Designing a minibinder against thiamine phosphate synthase

The binder covers a surface made largely of loops, with helix and strand residues alongside, on thiamine phosphate synthase from Sphingomonadales.

Target sequence: MAIQTLPDLWLFSDERNDAALEQALANLPCHSGFVFRHYHLEPKARRQRFEILAKIARKHGHFIAVSAKILDDPQWHQDAPQGCLDGVYGVRATGKLPAFPYLATAHDEAEMEAANSDGAAAVFISPVFATRSHPGSTVLGPEGFAKLAAKATMPAIALGGMTRERAAAMKCRRWGAIDGLAVPFP

Starting binder, 87 residues: MKLSPAQRRRRRERQERLFAESMEAKFAFKAAEANDLPPAEVRRLARRELRLARRFINAGGFETPRLQQDYLFAKLQLRWLKRFLRR

Structure prediction before any mutation:
């Protein structure tokens, strides 16, 4: 494949990294991924924050996705995000697949099979390591990630407790983080 | 006439490449717009995306769920591009 539409590095938005997001988006390599979630904000404030961050992401050629949960919110104006979106992360509350390129999540073989059957453009396999976002959850570890990734029919992306050091140790090209990418990229 | 498994795989790979090219054009157009490049350049990139999206859509025969999703998205992109270019 000579043309690459799927980024290697994926920055996820969250309340705890919000203050760092403008700088993080500007410092990421061009054509990185950005997944906007900001569940902590009221819908109107969330949309306003998205518009600020999306403009920065576009200036740097980033792939912009939003959580499907945001698109299911009746207070979110769907027409406004359509021109800014490259994909949708997760599954709609209605269970219907979005019209946008679909970025699936998988925590086990059943969810991986569903992602394959649904024609996902990418699958985030999580949690690879322990995170504050999922305290007490059973983690896959590098071996569990590799087993699930081997079953994917689309690019697999490691998520959950990922850092540059852990990605290097796993020889993992594609990964995402909230905290691990919210700092200046060297 | 029925395609062989290898022929169907080659068709799918071509379809995937065409979609990827249309997406790369989308990123270039949106980046140019976000960086306030001259309107003529922004419109040129929008026309390029339109052409590539049409090329993907016209390939037809989208058998996999992924390609069917890509087809729906490309049709949405065409609608938005046509509105943009009418301005």
């Amino acid at each position: 494949m000579a043309i690459q539409t799927l980024p290697d590095l994926w920055l996820f938005s969250d309340e705890r990294n919000d203050a760092a997001l403008e700088q993080a988006l500007a410092n990421l390599p061009c054509h990185s991924g950005f997944v906007f979630r900001h569940y902590h904000l009221e819908p109107k404030a969330r949309r306003q924050r998205f518009e600020i961050l999306a403009k920065i992401a576009r200036k740097h050629g980033h792939f912009i996705a939003v959580s499907a949960k945001i698109l299911d919110d009746p207070q979110w104006h769907q027409d406004a995000p359509q021109g800014c979106l490259d994909g949708v992360y997760g599954v709609r509350a209605t269970g219907k697949l979005p019209a946008f390129p679909y970025l699936a999540t998988a925590h086990d073989e059943a969810e991986m099979e569903a992602a394959n059957s649904d024609g996902a453009a990418a699958v985030f396999i999580s949690p690879v390591f322990a995170t504050r976002s999922h305290p007490g959850s059973t983690v896959l570890g590098p071996e569990g990630f590799a087993k699930l990734a081997a079953k994917a029919t689309m690019p697999a992306i490691a998520l959950g407790g990922m850092t540059r050091e852990r990605a290097a140790a796993m020889k993992c090209r594609r990964w995402g983080a909230i905290d691990g990418l919210a700092v200046p990229f060297p | 006439m029925k395609l062989s498994p290898a022929q169907r795989r080659r068709r799918r790979e071509r379809q995937e490449r065409l979609f990827a090219e249309s997406m790369e054009a989308k990123f270039a157009f949106k980046a140019a717009e976000a960086n306030d490049l001259p309107p003529a350049e922004v419109r040129r990139l929008a026309r390029r995306e339109l052409r590539l999206a049409r090329r993907f859509i016209n390939a037809g025969g989208f058998e996999t769920p992924r390609l069917q999703q890509d087809y729906l998205f490309a049709k949405l992109q065409l609608r938005w591009l046509k509105r943009f270019l009418r301005r």

The binder's first helix lies across target I3, R58, K59, F63 and D86, while its third meets target P98 to P101, G119 and A121. All structures and binding effects here are predicted by computation, not measured. Each mutant carries replacements in the binder and is compared with the parent, the best design so far.

In which direction do E to M at position 21 and F to M at 73 push predicted binding? Downward. Binder E21 has no steady partner, but F73 rests against target F100 and P101, so losing its ring is the likelier cause. The mutant cannot be placed reliably, leaving its contacts unknown.

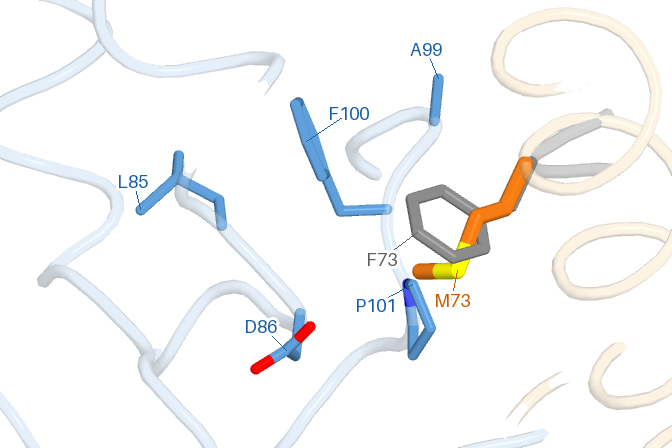
F to M at 73, overlaid on the parent's pose near target D86, F100 and P101, with the old side chain gray, the new orange and target residues blue. Dashes in these pictures mark polar contacts in a single prediction; only those that persist from model to model count as bonds in the text.

True or false: K to Y at position 30 with F to I at 73 weakens predicted binding. True. Binder K30 lies along target R58 and hydrogen bonds to the G83 backbone. The mutant, whose position is uncertain, gives up both that flexible amine and the ring at 73.

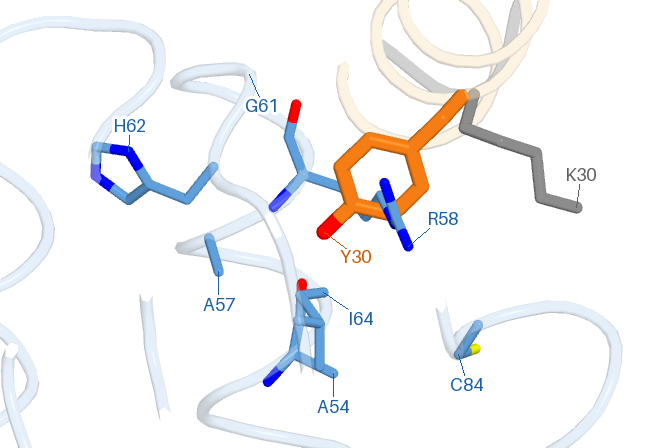
K to Y at 30, overlaid on the parent's pose near target R58, H62 and C84.

Which is predicted to bind more strongly, the parent or a mutant with P to D at position 65 and R to K at 66? The parent, by far. Binder P65 only grazes target S117 to G119, while R66 leans on G119 and A121. No dependable pose emerges, but lysine may lack the reach, and aspartate may be repelled by target D118.

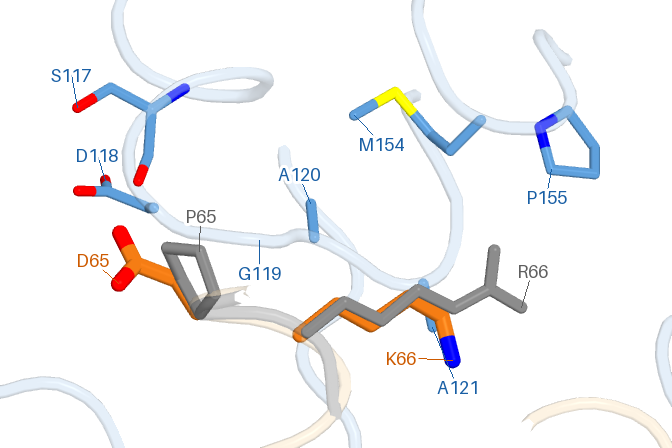
P to D at 65 and R to K at 66, overlaid on the parent's pose near target D118, G119 and A121.

Would M to L at position 23, E to L at 24, N to H at 35 and F to H at 73 make predicted binding worse or better? Worse. In the parent, M23 brushes the target, E24 touches target I3, and N35 hydrogen bonds to the target K59 backbone. With F73 also changed and the pose unresolved, no single cause stands out.

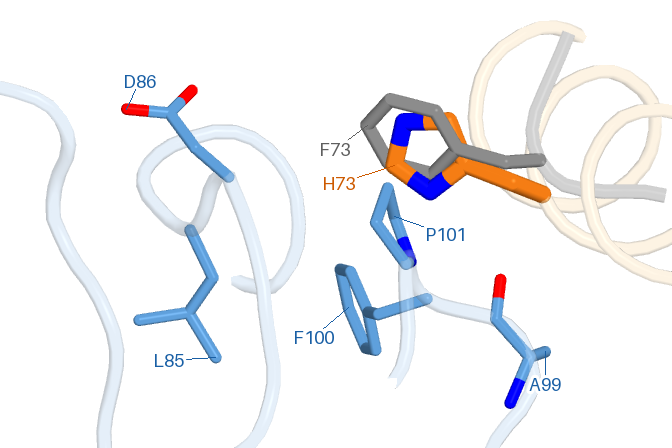
F to H at 73, beside target D86, F100 and P101.

Is a mutant with R to N at position 17 and K to P at 30 a stronger predicted binder than the parent? No, it is far weaker. Binder R17 has no lasting contact. Proline removes the lysine that bonds to target G83 and probably distorts the first helix, though the mutant's placement is unclear.

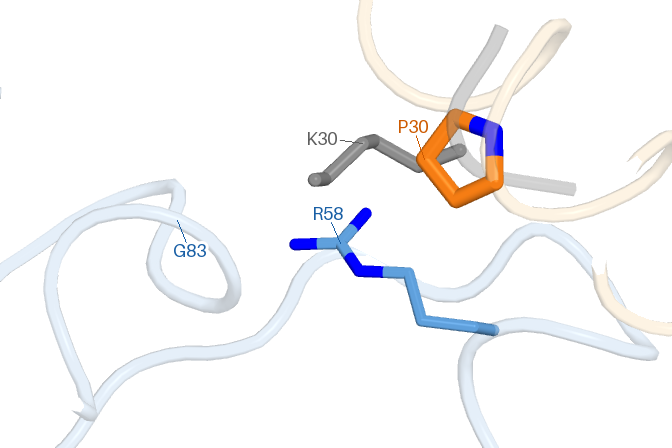
K to P at 30, overlaid on the parent's pose near target R58 and G83.

Which way do F to A at position 27 and K to V at 30 move predicted binding? Downward. Binder F27 covers target F63 and D86, and K30 reaches R58 and G83. The shorter side chains probably cannot span those gaps, although there is no trustworthy pose to confirm it.

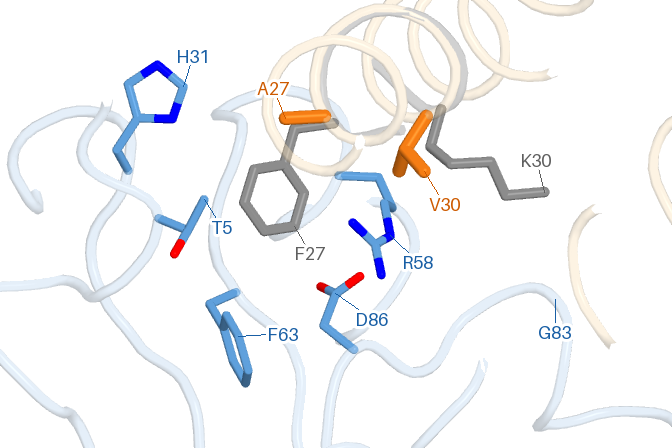
F to A at 27 and K to V at 30, overlaid on the parent's pose near target R58, F63 and D86.

True or false: F to H at position 19, E to Q at 21, E to T at 24 and K to E at 26 together weaken predicted binding. True, and greatly. Binder K26 forms a salt bridge with target D86 and hydrogen bonds to the L85 backbone. Reversing its charge should bring repulsion, but the other replacements and an unsettled pose keep this an inference.

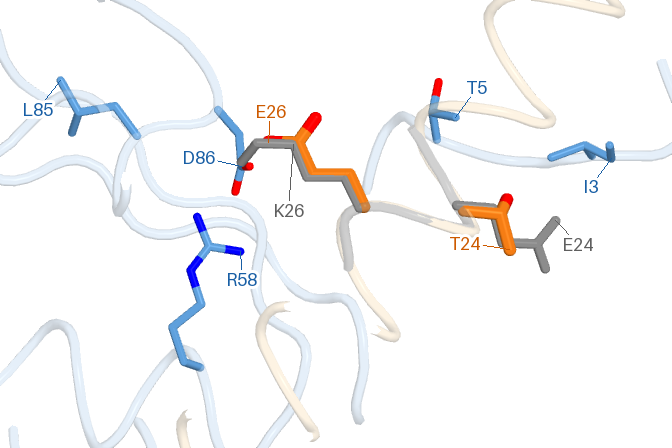
E to T at 24 and K to E at 26, overlaid on the parent's pose near target I3, L85 and D86.

How does a mutant with F to V at position 19, A to W at 20, E to F at 24 and F to Y at 27 rank against the parent? The parent is predicted to bind far more strongly. Binder A20 and E24 face target T5 and I3, where large rings may not fit, and tyrosine adds a hydroxyl to the ring covering target F63. The mutant has no convincing pose.

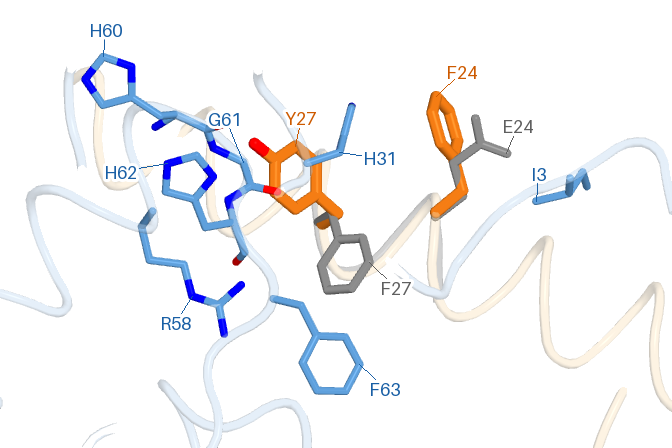
E to F at 24 and F to Y at 27, overlaid on the parent's pose near target I3, H31 and F63.

Would F to W at position 19 with L to I at 72 help or hurt predicted binding? It would hurt. Binder F19 and L72 only skim target P101 and A99, respectively, and the mutant's pose is doubtful, so the contacts do not explain the loss.

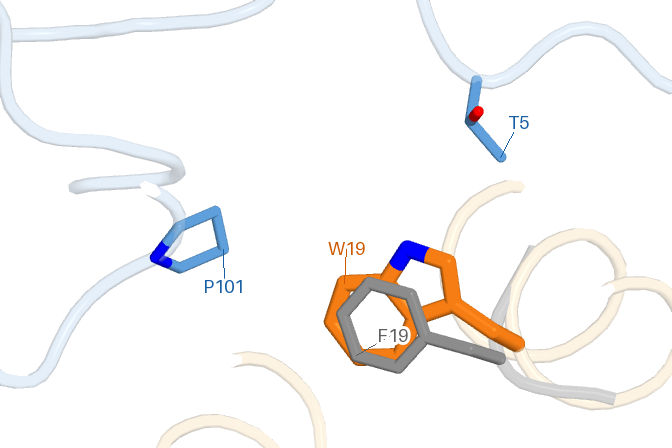
F to W at 19, beside target T5 and P101.

Do F to L at position 27 and N to M at 35 yield a stronger predicted binder? No, a much weaker one. Leucine offers less surface to target F63 and D86, and methionine cannot replace the amide that bonds to the target K59 backbone. Either could matter, as the new contacts cannot be established.

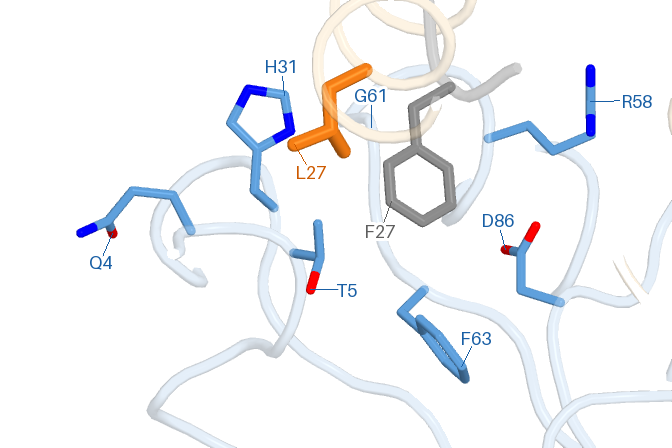
F to L at 27, beside target H31, F63 and D86.

In which direction do K to R at position 26 and A to R at 31 push predicted binding? Sharply upward, and this mutant becomes the parent. Binder R26 keeps the links to target D86 and L85 and adds a hydrogen bond to the G83 backbone. Where A31 hardly reached target R58, R31 bonds to the K59 backbone. Arginine's length and multiple donors plausibly suit these exposed carbonyls, though the replacements share the credit. Elsewhere, binder F27 gains target H31, K30 shifts from target G83 toward C84 and D86, and Q69 loses its bond to target P98.

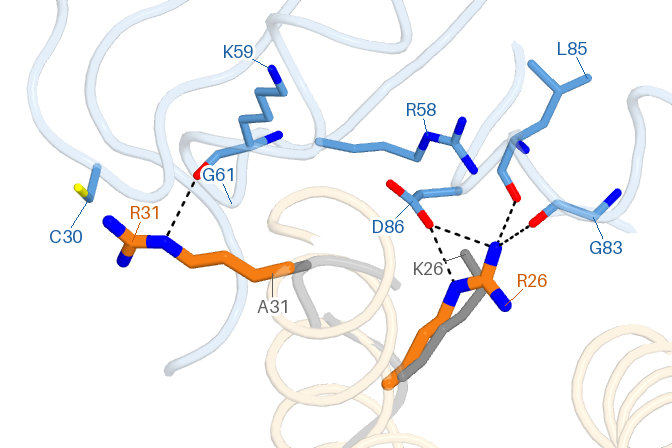
K to R at 26 and A to R at 31, beside target K59, G83, L85 and D86.

True or false: K to E at position 30 with R to N at 66 weakens predicted binding. True, by a wide margin. Binder K30 now pairs with target D86, which glutamate should repel, and asparagine may be too short to lie along target G119 and A121. The mutant's pose is undetermined.

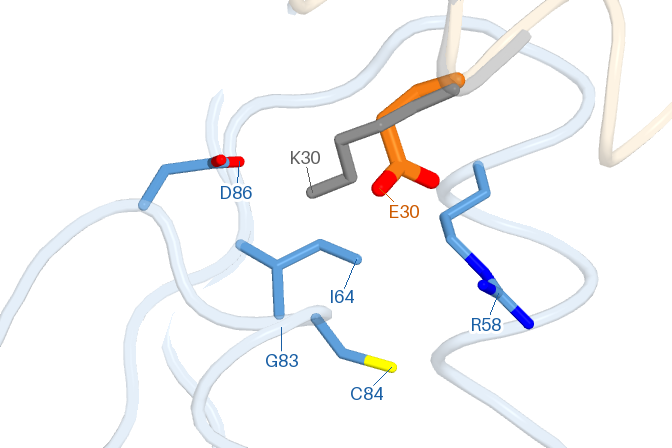
K to E at 30, overlaid on the parent's pose near target R58, C84 and D86.

Which binds more strongly in prediction, the parent or a mutant with R to H at position 26, R to Q at 31, F to Y at 73 and L to W at 76? The parent, by a long way. Binder H26 keeps a hydrogen bond to target D86 but loses the salt bridge and backbone bonds. Binder Q31 still bonds to target K59, while N35 no longer does. Binder Y73 holds target F100 and P101 but leaves D86, and W76 adds target Q82 to its F100 contact, apparently too little compensation.

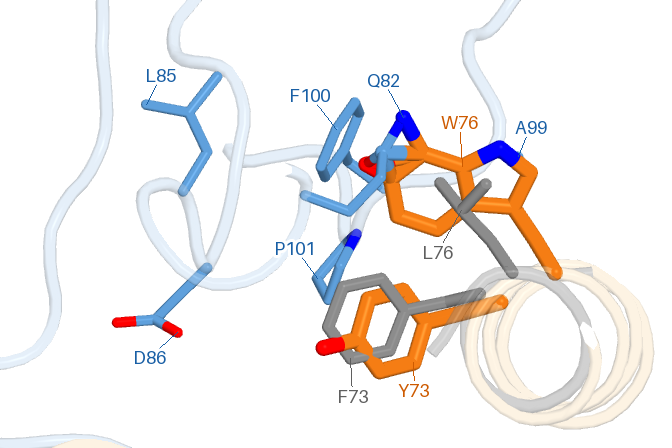
F to Y at 73 and L to W at 76, beside target Q82, D86, F100 and P101.

Would A to V at position 20 and E to K at 24 make predicted binding worse or better? Worse. Both binder positions only brush the target's N-terminal loop, around T5, before and after, so the contacts offer no clear reason.

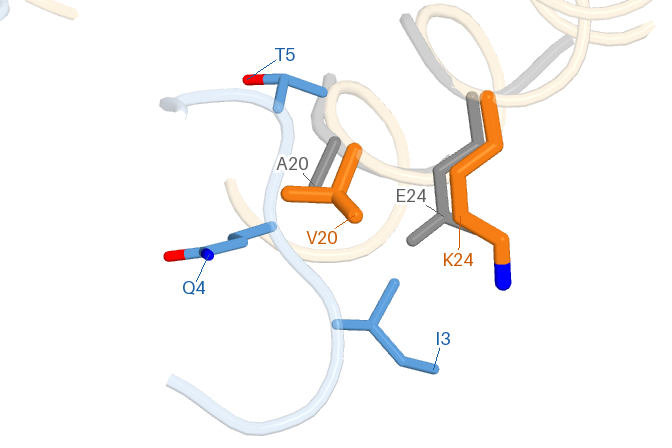
A to V at 20 and E to K at 24, beside target I3, Q4 and T5.

Is a mutant with F to L at position 27 and L to F at 72 a stronger predicted binder? No, it is far weaker. Binder F27 sits against target H31, F63 and D86, whereas leucine merely grazes H31 and G61. The ring at 72 loosens the contact with target A99. Both changes seem to cost close packing.

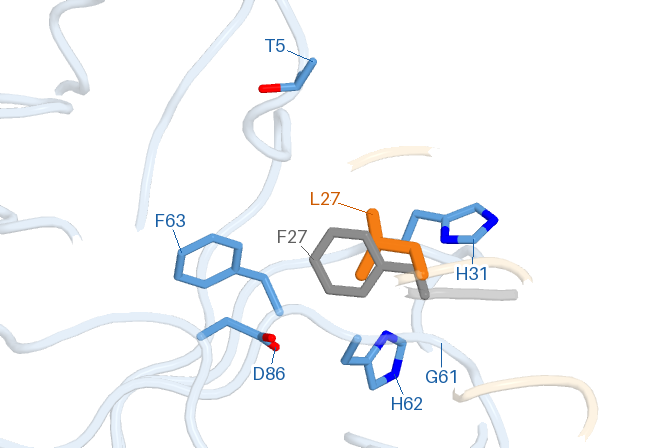
F to L at 27, beside target H31, G61, F63 and D86.

Which way do R to A at position 12, F to M at 27, D to Y at 70 and L to R at 76 move predicted binding? Upward, and all are carried into the new parent. Position 12 has no steady contact either way, and binder M27 keeps target D86 while releasing H31 and F63. Binder Y70 lies against target P101 and A121, which aspartate did not hold. Binder R76 retains target F100, adds Q82 and bonds to the A99 backbone. Binder F19 and A20 settle onto target T5 as M23 leaves it, and W80 loses target G83. The added contacts may outweigh the losses, but no replacement is isolated.

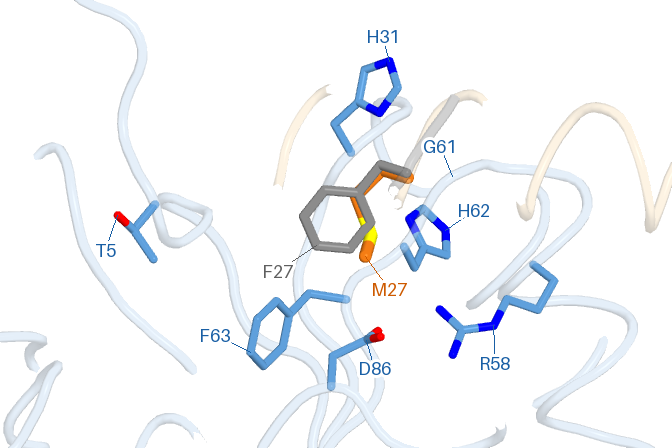
F to M at 27, beside target H31, F63 and D86.

True or false: E to T at position 16 with Q to E at 69 weakens predicted binding. True, severely. Binder E16 scarcely meets target T5, but Q69 touches target L97 and bonds to the D118 backbone. Glutamate lacks the amide donor and would bring negative charge near that aspartate, a plausible cause despite the uncertain pose.

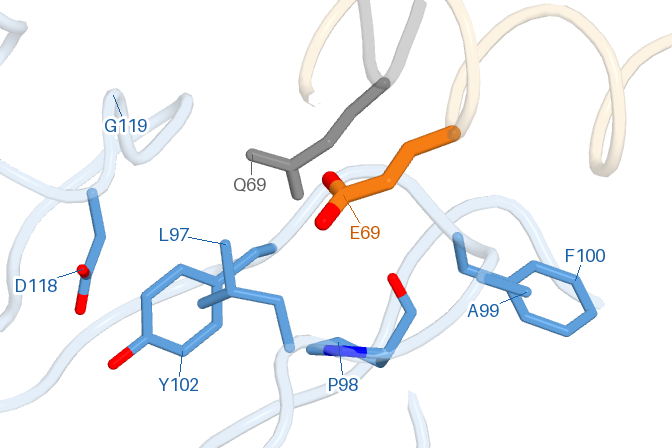
Q to E at 69, overlaid on the parent's pose near target L97, P98 and D118.

The best design is predicted to bind far better than the starting binder, with a confidently modelled interface. It carries R to A at position 12, K to R at 26, F to M at 27, A to R at 31, D to Y at 70 and L to R at 76.

Final binder: MKLSPAQRRRRAERQERLFAESMEARMAFKRAEANDLPPAEVRRLARRELRLARRFINAGGFETPRLQQYYLFAKRQLRWLKRFLRR

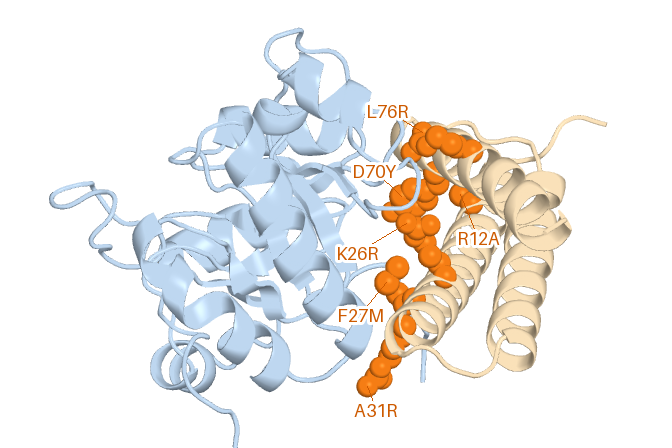
The whole final complex, with the target pale blue, the binder pale orange and side chains that differ from the start as orange spheres.

For this target, the predictions favor hydrogen-bond donors that reach exposed backbone. On the binder's first helix, these are R26 toward target G83 and L85, with a salt bridge to D86, K30 toward G83, and R31 and N35 toward K59. On the third helix, they are R66 toward target A120, Q69 toward D118, and R76 toward A99. The predictions also favor binder rings F19, Y70 and F73 around target P101, small A20 against the N-terminal loop, and phenylalanine or methionine at 27.

They disfavor acidic residues at binder positions 26, 30 and 69, proline at 30, shorter side chains at 66, leucine at 27, and replacing F73. Every mutant changes several positions, so each of these preferences remains an inference.